Mutating a nanobody against a VapC family toxin

The target was a type II toxin-antitoxin system VapC family toxin from Lichenihabitans, possibly just one domain of it.

Target sequence: MKAVLIDTHALAWGLYASRRLSNVARTTIGEAENVFVSPASLYEMAHKVRLGKWPEMAPFLPNLIDELVEQGIEMVQLDAKICVLAGSMAWPHRDPFDRLLATTALSHAVPIVSADSIFDGIVSRIW

Starting nanobody, numbered sequentially along the chain: QVQLVESGGGLVQAGGSLRLSCTASGRTDGINAMAWFRQAPGKEREFLATVIWSTGRTYYMDSVKGRFTISRDKGKNTVYLQMDSLKPEDTAVYYCTAFDDDLGGWAYWGQGTQVTVSS

The two are predicted to dock like this:
């Protein structure tokens, strides 16, 4: 596998080595030449921590960017074109983070590593 | 059920060192990570350091990076916090906690051990 984009939960589960990260996902991330993450996932994680919806991730935020660099995970750009396409894409799914992730994966021609089957039919999904 | 017991706290002069220990007992097979937090009088409990149980990867709050070192001994179900170059502002109750993968959070907490750093 050349390159993959990981979604927000796959990122989180990787940070604390959760068994919830599937064996296929774990192998794919470990073997990929490039592992991408979107700034949208970093925002989503930090946002949910601030709102009290994901307090268990608070300890990981201060070092998150440094940890991504140390693991060789590349933070791809969330440019204006991706944002406009994500907002406009003909997909009834309303979650703005999922729409940004789907558009990012499409723009880079990579599959998404995600447990969420909502991506099926929109982007190639690995789980 | 998991029980966590901290030890190693005490009184130390500024510039000194202490090593805290925390041993987990009970049903520990679901624990993904162990961590240290502290709480100074009148302040919120603050994260200090964590170690991922399977990989040994560590994460530190910037304020203690370089002075504190977290480590684990899987055979003893024990996590350690080596605290060097201690300062009076490090005075607090230090808590051990464990992350349960099945519950998805920091589910287990010790009773705490007092560290007092005198000037």
């Amino acid at each position: 596998m050349k390159a993959v984009l990981i979604d927000t939960h796959a990122l989180a589960w990787g940070l604390y080595a959760s068994r919830r990260l599937s064996n296929v996902a774990r192998t794919t991330i470990g073997e990929a030449e490039n592992v991408f993450v979107s700034p949208a996932s970093l925002y989503e994680m930090a946002h949910k921590v601030r709102l009290g919806k994901w307090p268990e991730m608070a300890p990981f935020l201060p070092n998150l960017i440094d940890e991504l660099v140390e693991q060789g995970i590349e933070m791809v750009q969330l440019d204006a074109k991706i944002c406009v396409l994500a907002g406009s894409m003909a997909w009834p799914h309303r979650d703005p983070f999922d729409r940004l992730l789907a558009t990012t994966a499409l723009s880079h021609a990579v599959p998404i590593v995600s447990a969420d089957s909502i991506f099926d039919g929109i982007v190639s999904r690995i789980w | 059920q998991v029980q966590l017991v901290e030890s190693g706290g005490g009184l130390v002069q500024a510039g000194g060192s202490l090593r805290l220990s925390c041993t987990a007992s009970g049903r520990t097979d679901g624990i993904n990570a162990m961590a240290w937090f502290r709480q100074a009088p009148g302040k919120e409990r603050e994260f200090l350091a964590t170690v991922i149980w399977s990989t040994g990867r560590t994460y530190y709050m910037d304020s203690v990076k370089g002075r504190f070192t977290i480590s684990r001994d899987k055979g003893k179900n024990t996590v350690y916090l080596q605290m060097d170059s201690l300062k009076p502002e490090d005075t607090a109750v230090y808590y051990c906690t464990a992350f349960d993968d099945d519950l998805g959070g920091w589910a287990y907490w010790g009773q705490g051990t007092q560290v007092t750093v005198s000037s």

All structures, and all judgments of whether binding rose, fell or held steady, were computed rather than measured.

1. The first round made the mutation I52Y in the binder's CDR2, and engagement with the target was predicted to be severely impaired. I52 had rested against Y16 and F60, two aromatic residues on target helices. With tyrosine there, the complex could not be modelled reliably. A plausible reading was that a long, rigid ring with a polar tip did not fit a space suited to a compact aliphatic side chain. The starting nanobody remained the working design.

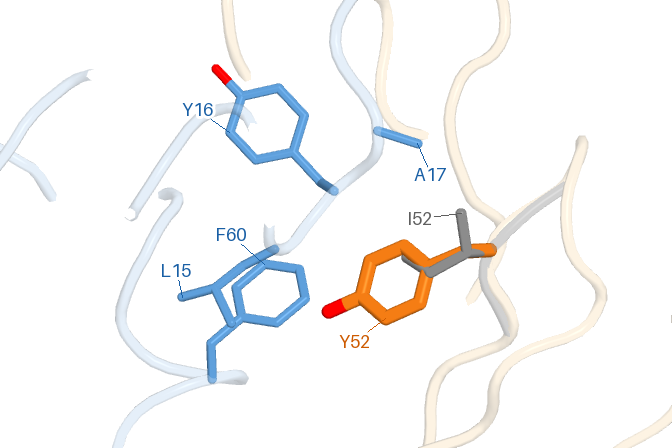
I52Y laid onto the earlier design's pose near target L15, Y16, A17 and F60, with the old side chain gray, the new one orange and target residues blue. The close-ups each come from a single predicted structure, whose polar contacts are dashed; the text follows the consensus of the predictions, so the two can differ.

2. A33M in CDR1 and F99V in CDR3 together likely favored complex formation. The binder's A33 had made no lasting contact, whereas methionine reached target Y16 and F60. Across the loops, valine gave up the contact F99 had made with Y16 but stayed against target E56. Flexible, nonpolar methionine suits aromatic surfaces, and the smaller valine may have made room for it, though neither was tested alone. The binder also gained a salt bridge from R57 to target E70 and hydrogen bonds from Y59 to target E67 and from the G105 backbone to E56. It lost the hydrogen bonds from its Y60 backbone to target N63 and from W106 to the E56 backbone. Both mutations entered the working design.

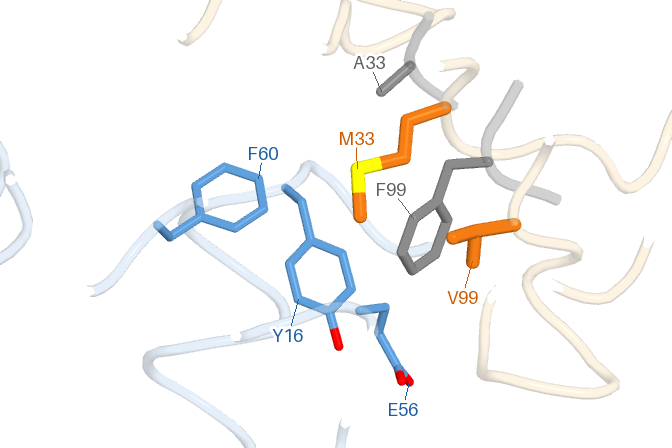
A33M and F99V with target Y16, E56 and F60.

3. With T50I in CDR2 and W106H in CDR3, the binder was predicted to hold the target far more loosely than the working design did. T50 had only grazed target F60. W106 had covered the target's helical P55, E56 and P59 and donated a hydrogen bond to the P55 backbone. No dependable structure emerged for the variant. Histidine's smaller, more polar ring may have covered those prolines poorly, or isoleucine may have crowded F60. Neither mutation was kept.

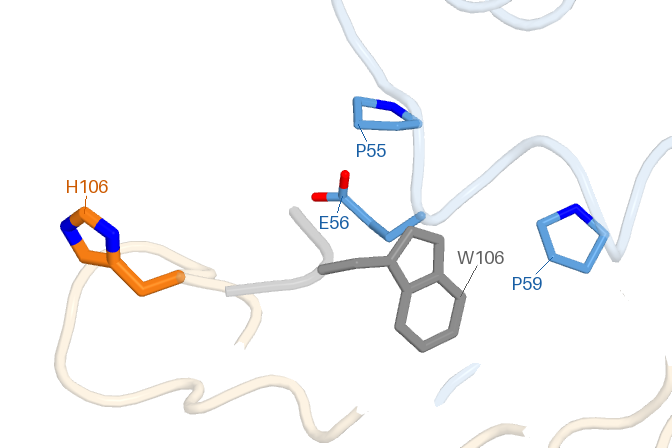
W106H superimposed on the earlier design's pose, beside target P55, E56 and P59.

4. The binder with N32D in CDR1 and I52E in CDR2 was expected to bind much less avidly than the working design. N32 had hydrogen-bonded to the backbone of target Y16 and A17, and I52 had lain against Y16. The variant's placement on the target was uncertain, but two carboxylates beside an aromatic patch would be costly to strip of water, which offered a likely explanation. The working design stayed as it was.

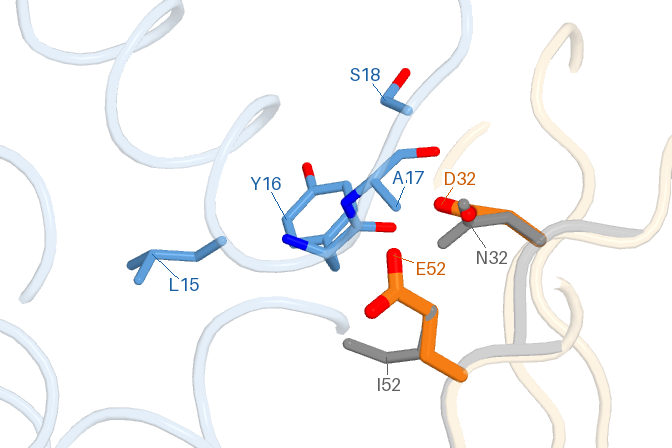
N32D and I52E laid onto the earlier design's pose, near target L15, Y16, A17 and S18.

5. Benchmarked against the working design, the variant with T55R in CDR2 and D101W in CDR3 ranked far lower for predicted binding. The binder's T55 had merely brushed target A17, but D101 had gripped a target loop, with hydrogen bonds to S18, R19 and R20 and a salt bridge to R19. The variant gave no trustworthy bound model. Bulky, uncharged tryptophan could not reproduce a carboxylate's interactions with that basic loop, which made it the more obvious suspect, although the added arginine could not be cleared. Both mutations were discarded.

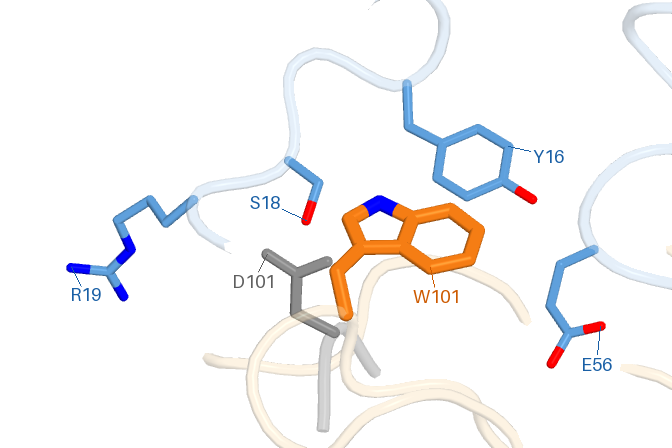
D101W with target Y16, S18, R19 and E56.

6. When the binder took on T55Y and R57H, both in CDR2, its predicted engagement was impaired. Tyrosine turned the faint touch of T55 on target A17 into a fuller contact. R57, however, had formed salt bridges with the target's helical E67 and E70, and the shorter, mostly neutral histidine held no steady contact. The added packing apparently did not repay the lost charge pairs, and the working design was unchanged.

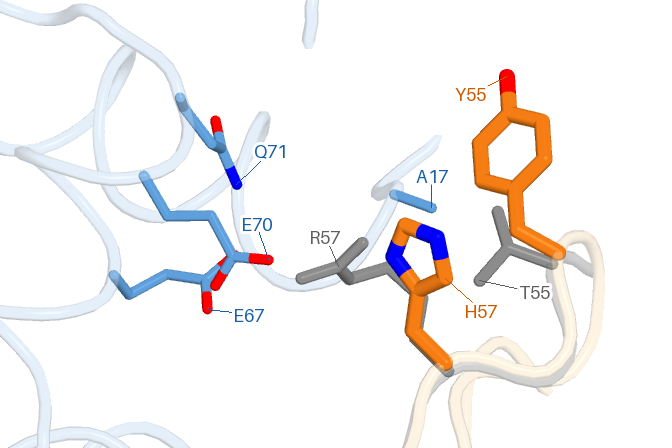
T55Y and R57H with target A17, E67, E70 and Q71.

7. I52V in CDR2 and G104E in CDR3 likely disfavored complex formation. Valine still met target Y16, though with one carbon fewer than isoleucine. G104 had been at the fringe of target E56, and its replacement found no stable partner, perhaps because the two glutamates repelled each other. The binder's N32 also exchanged its hydrogen bonds to the Y16 and A17 backbone for packing against Y16, and D102 lost its backbone hydrogen bond to target R20. Either mutation could have caused the decline, and neither was retained.

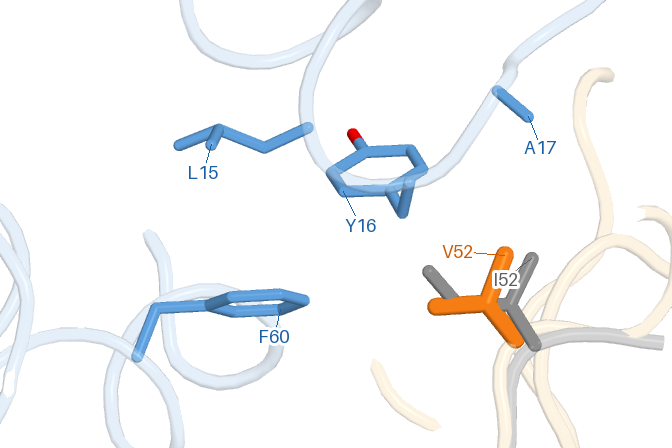
I52V with target L15, Y16, A17 and F60.

8. For D102T and W106F, both in CDR3, the prediction was a looser hold on the target. Threonine preserved the backbone hydrogen bond from D102 to target R20 but not its salt bridge to R19. Phenylalanine stayed against target P55 and E56, yet no longer reached P59 and had no ring NH to bond to the P55 backbone. The binder's N32 gained some packing against target Y16, which seemingly did not offset the polar contacts lost at both sites. The pair was dropped.

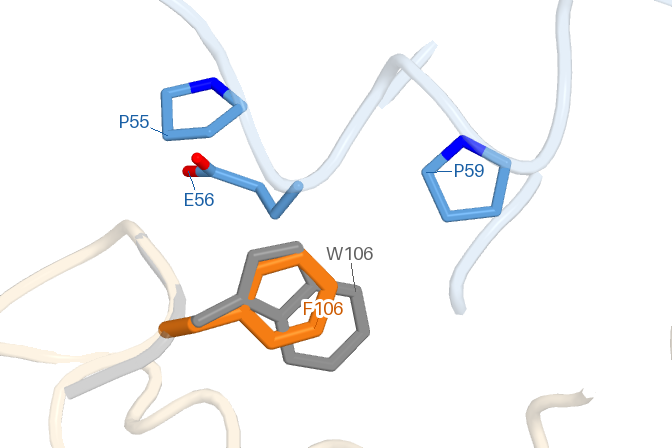
W106F with target P55, E56 and P59.

9. The binder with N32A in CDR1 was expected to bind more avidly than the working design. Asparagine's hydrogen bonds to the backbone of target Y16 and A17 disappeared, and the alanine methyl settled against Y16. An interface hydrogen bond must repay the bonds to water that it replaces, so a small nonpolar group may simply have been the better bargain beside this aromatic residue. The single mutation could take the credit, and it joined the working design.

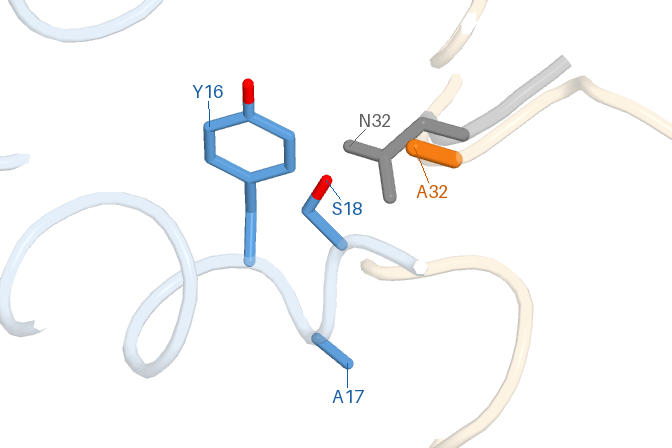
N32A with target Y16, A17 and S18.

10. Set against the working design, the variant with L103F and G105M in CDR3 ranked far lower for predicted binding. L103 had had no consistent target contact, and phenylalanine only skimmed target R20. The G105 backbone had hydrogen-bonded to target E56, while methionine lost that bond and just grazed P55 and E56. The extra hydrophobic bulk thus found little to cover, though these contacts did not fully explain so large a fall. Neither mutation was carried forward.

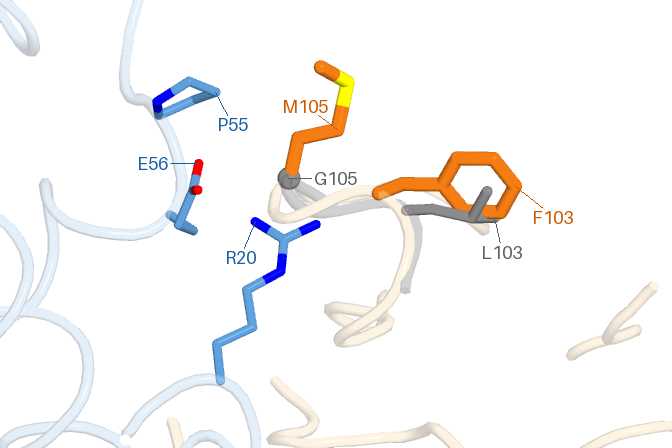
L103F and G105M with target R20, P55 and E56.

11. With G30E in CDR1, the binder's predicted engagement was roughly preserved. Glycine had scarcely met target R19, and glutamate formed a salt bridge with it. The binder's D101 lost its own bridge to R19, however, so the arginine appeared to have swapped partners for no net gain. The working design kept G30.

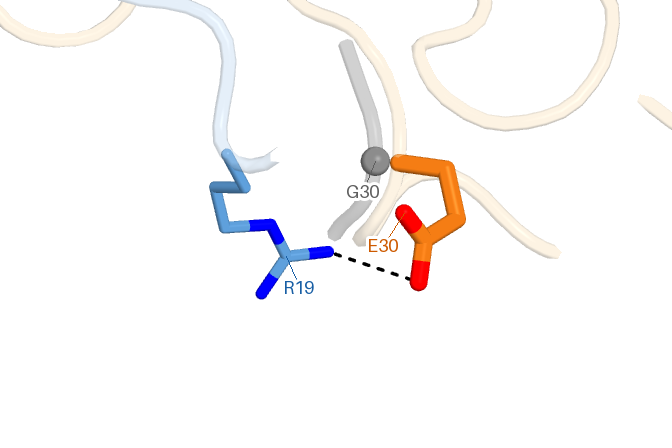
G30E with target R19.

12. A32Y in CDR1 and W106S in CDR3 were predicted to disfavor complex formation strongly. A32 had sat against target Y16, and W106 had spanned target P55, E56 and P59. The modelling found no convincing arrangement for the variant. Tyrosine may have overfilled a site that suited a methyl group, while serine removed nearly all the surface that had covered the prolines. The working design was left alone.

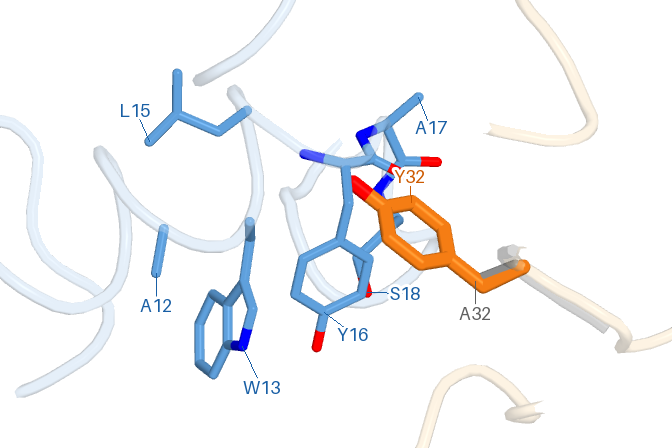
A32Y superimposed on the earlier design's pose, among target A12, W13, L15, Y16, A17 and S18.

13. As for G105K and W106Y in CDR3, the binder carrying them was predicted to hold the target more tightly. Lysine lost the backbone hydrogen bond G105 had made to target E56, and only lightly touched K53 and E56. Tyrosine gave up tryptophan's contact with P59 and its bond to P55, but remained against P55 and E56 and now bonded to E56 through its own backbone. The binder also gained a hydrogen bond from the D29 backbone to target R19, while M33 lost packing against E56 and D101 against R19. Positive charge near E56 may have helped, but the contacts gave no clear reason for the gain. Both mutations passed into the working design.

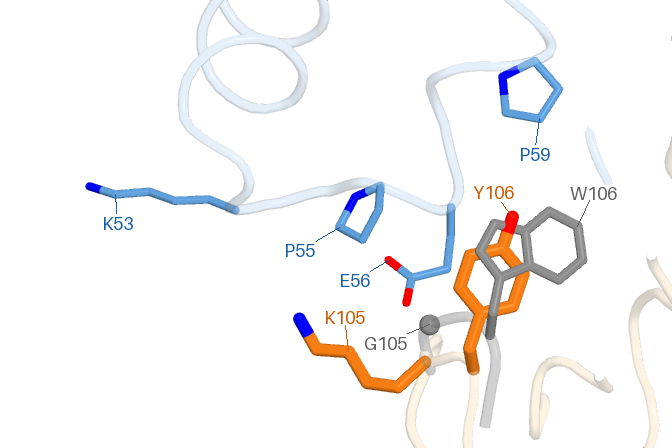
G105K and W106Y with target K53, P55, E56 and P59.

14. The binder with D101P and G104A in CDR3 was expected to bind far less avidly than the working design. Proline lay against target R19 but lacked the salt bridge and hydrogen bonds D101 had made to S18 and R19. Alanine made fuller contact than G104 had, leaning on target W13 and R20. Elsewhere, the binder's D29 lost its bond to R19, A32 left target Y16 and V99 left target E56. Both substitutions restrict the backbone, so a reshaped CDR3 may have compounded the loss of the carboxylate. They were not kept.

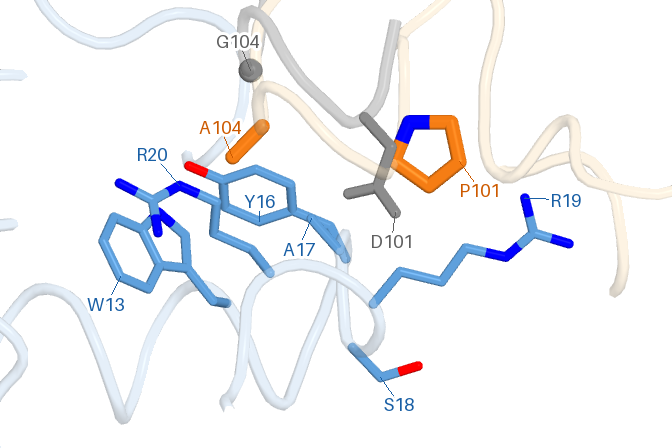
D101P and G104A with target W13, Y16, A17, S18, R19 and R20.

15. Measured by predicted binding, the variant with R57E in CDR2 and D102I in CDR3 ranked far below the working design. R57 had paired with target E67 and E70, and the D102 backbone had bonded to target R20. The bound structure could not be placed with any certainty. The charge reversal probably turned attraction into repulsion, and isoleucine also removed an acid from beside the target's basic loop. Both mutations were set aside.

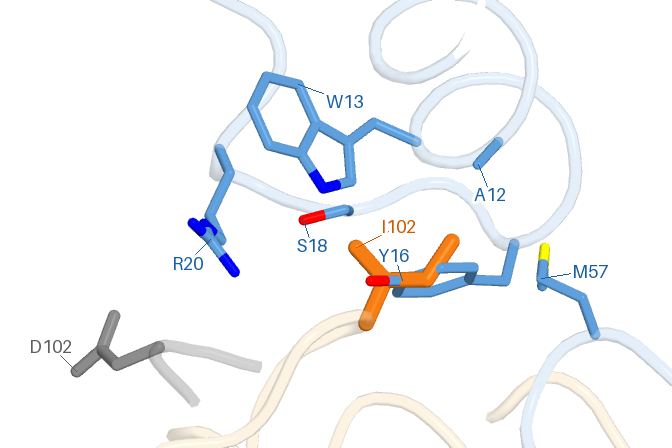
D102I laid onto the earlier design's pose, near target A12, W13, Y16, S18, R20 and M57.

The best design was the one from round 13, carrying N32A, A33M, F99V, G105K and W106Y. It was predicted to bind far better than the starting nanobody, and its interface was modelled with confidence.

Final sequence: QVQLVESGGGLVQAGGSLRLSCTASGRTDGIAMMAWFRQAPGKEREFLATVIWSTGRTYYMDSVKGRFTISRDKGKNTVYLQMDSLKPEDTAVYYCTAVDDDLGKYAYWGQGTQVTVSS

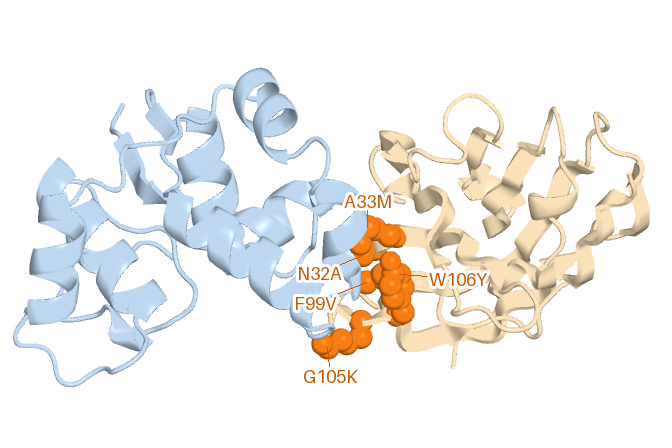
The whole final complex, with the target pale blue, the binder pale orange and side chains that differ from the start as orange spheres.

For the target's aromatic Y16 and F60, the predictions favored nonpolar binder side chains of well-matched size: alanine at 32, methionine at 33 (tested together with valine at 99) and isoleucine at 52. On either side, they favored complementary charges, with binder D101 engaging the target's S18 and R19, and binder R57 pairing with target E67 and E70, supported by binder Y59. Over target P55 and E56, they favored a large aromatic residue with a polar group at binder position 106, either tryptophan or, preferably, tyrosine accompanied by K105. Binder F47 and T50 covered target P59.

The predictions argued against bulky rings or acids at binder positions 32 and 52, removing the charge at 57 or 101, and a small residue at 106, although most of that evidence came from paired mutations. Offering target R19 another acidic partner from binder position 30 brought no predicted benefit.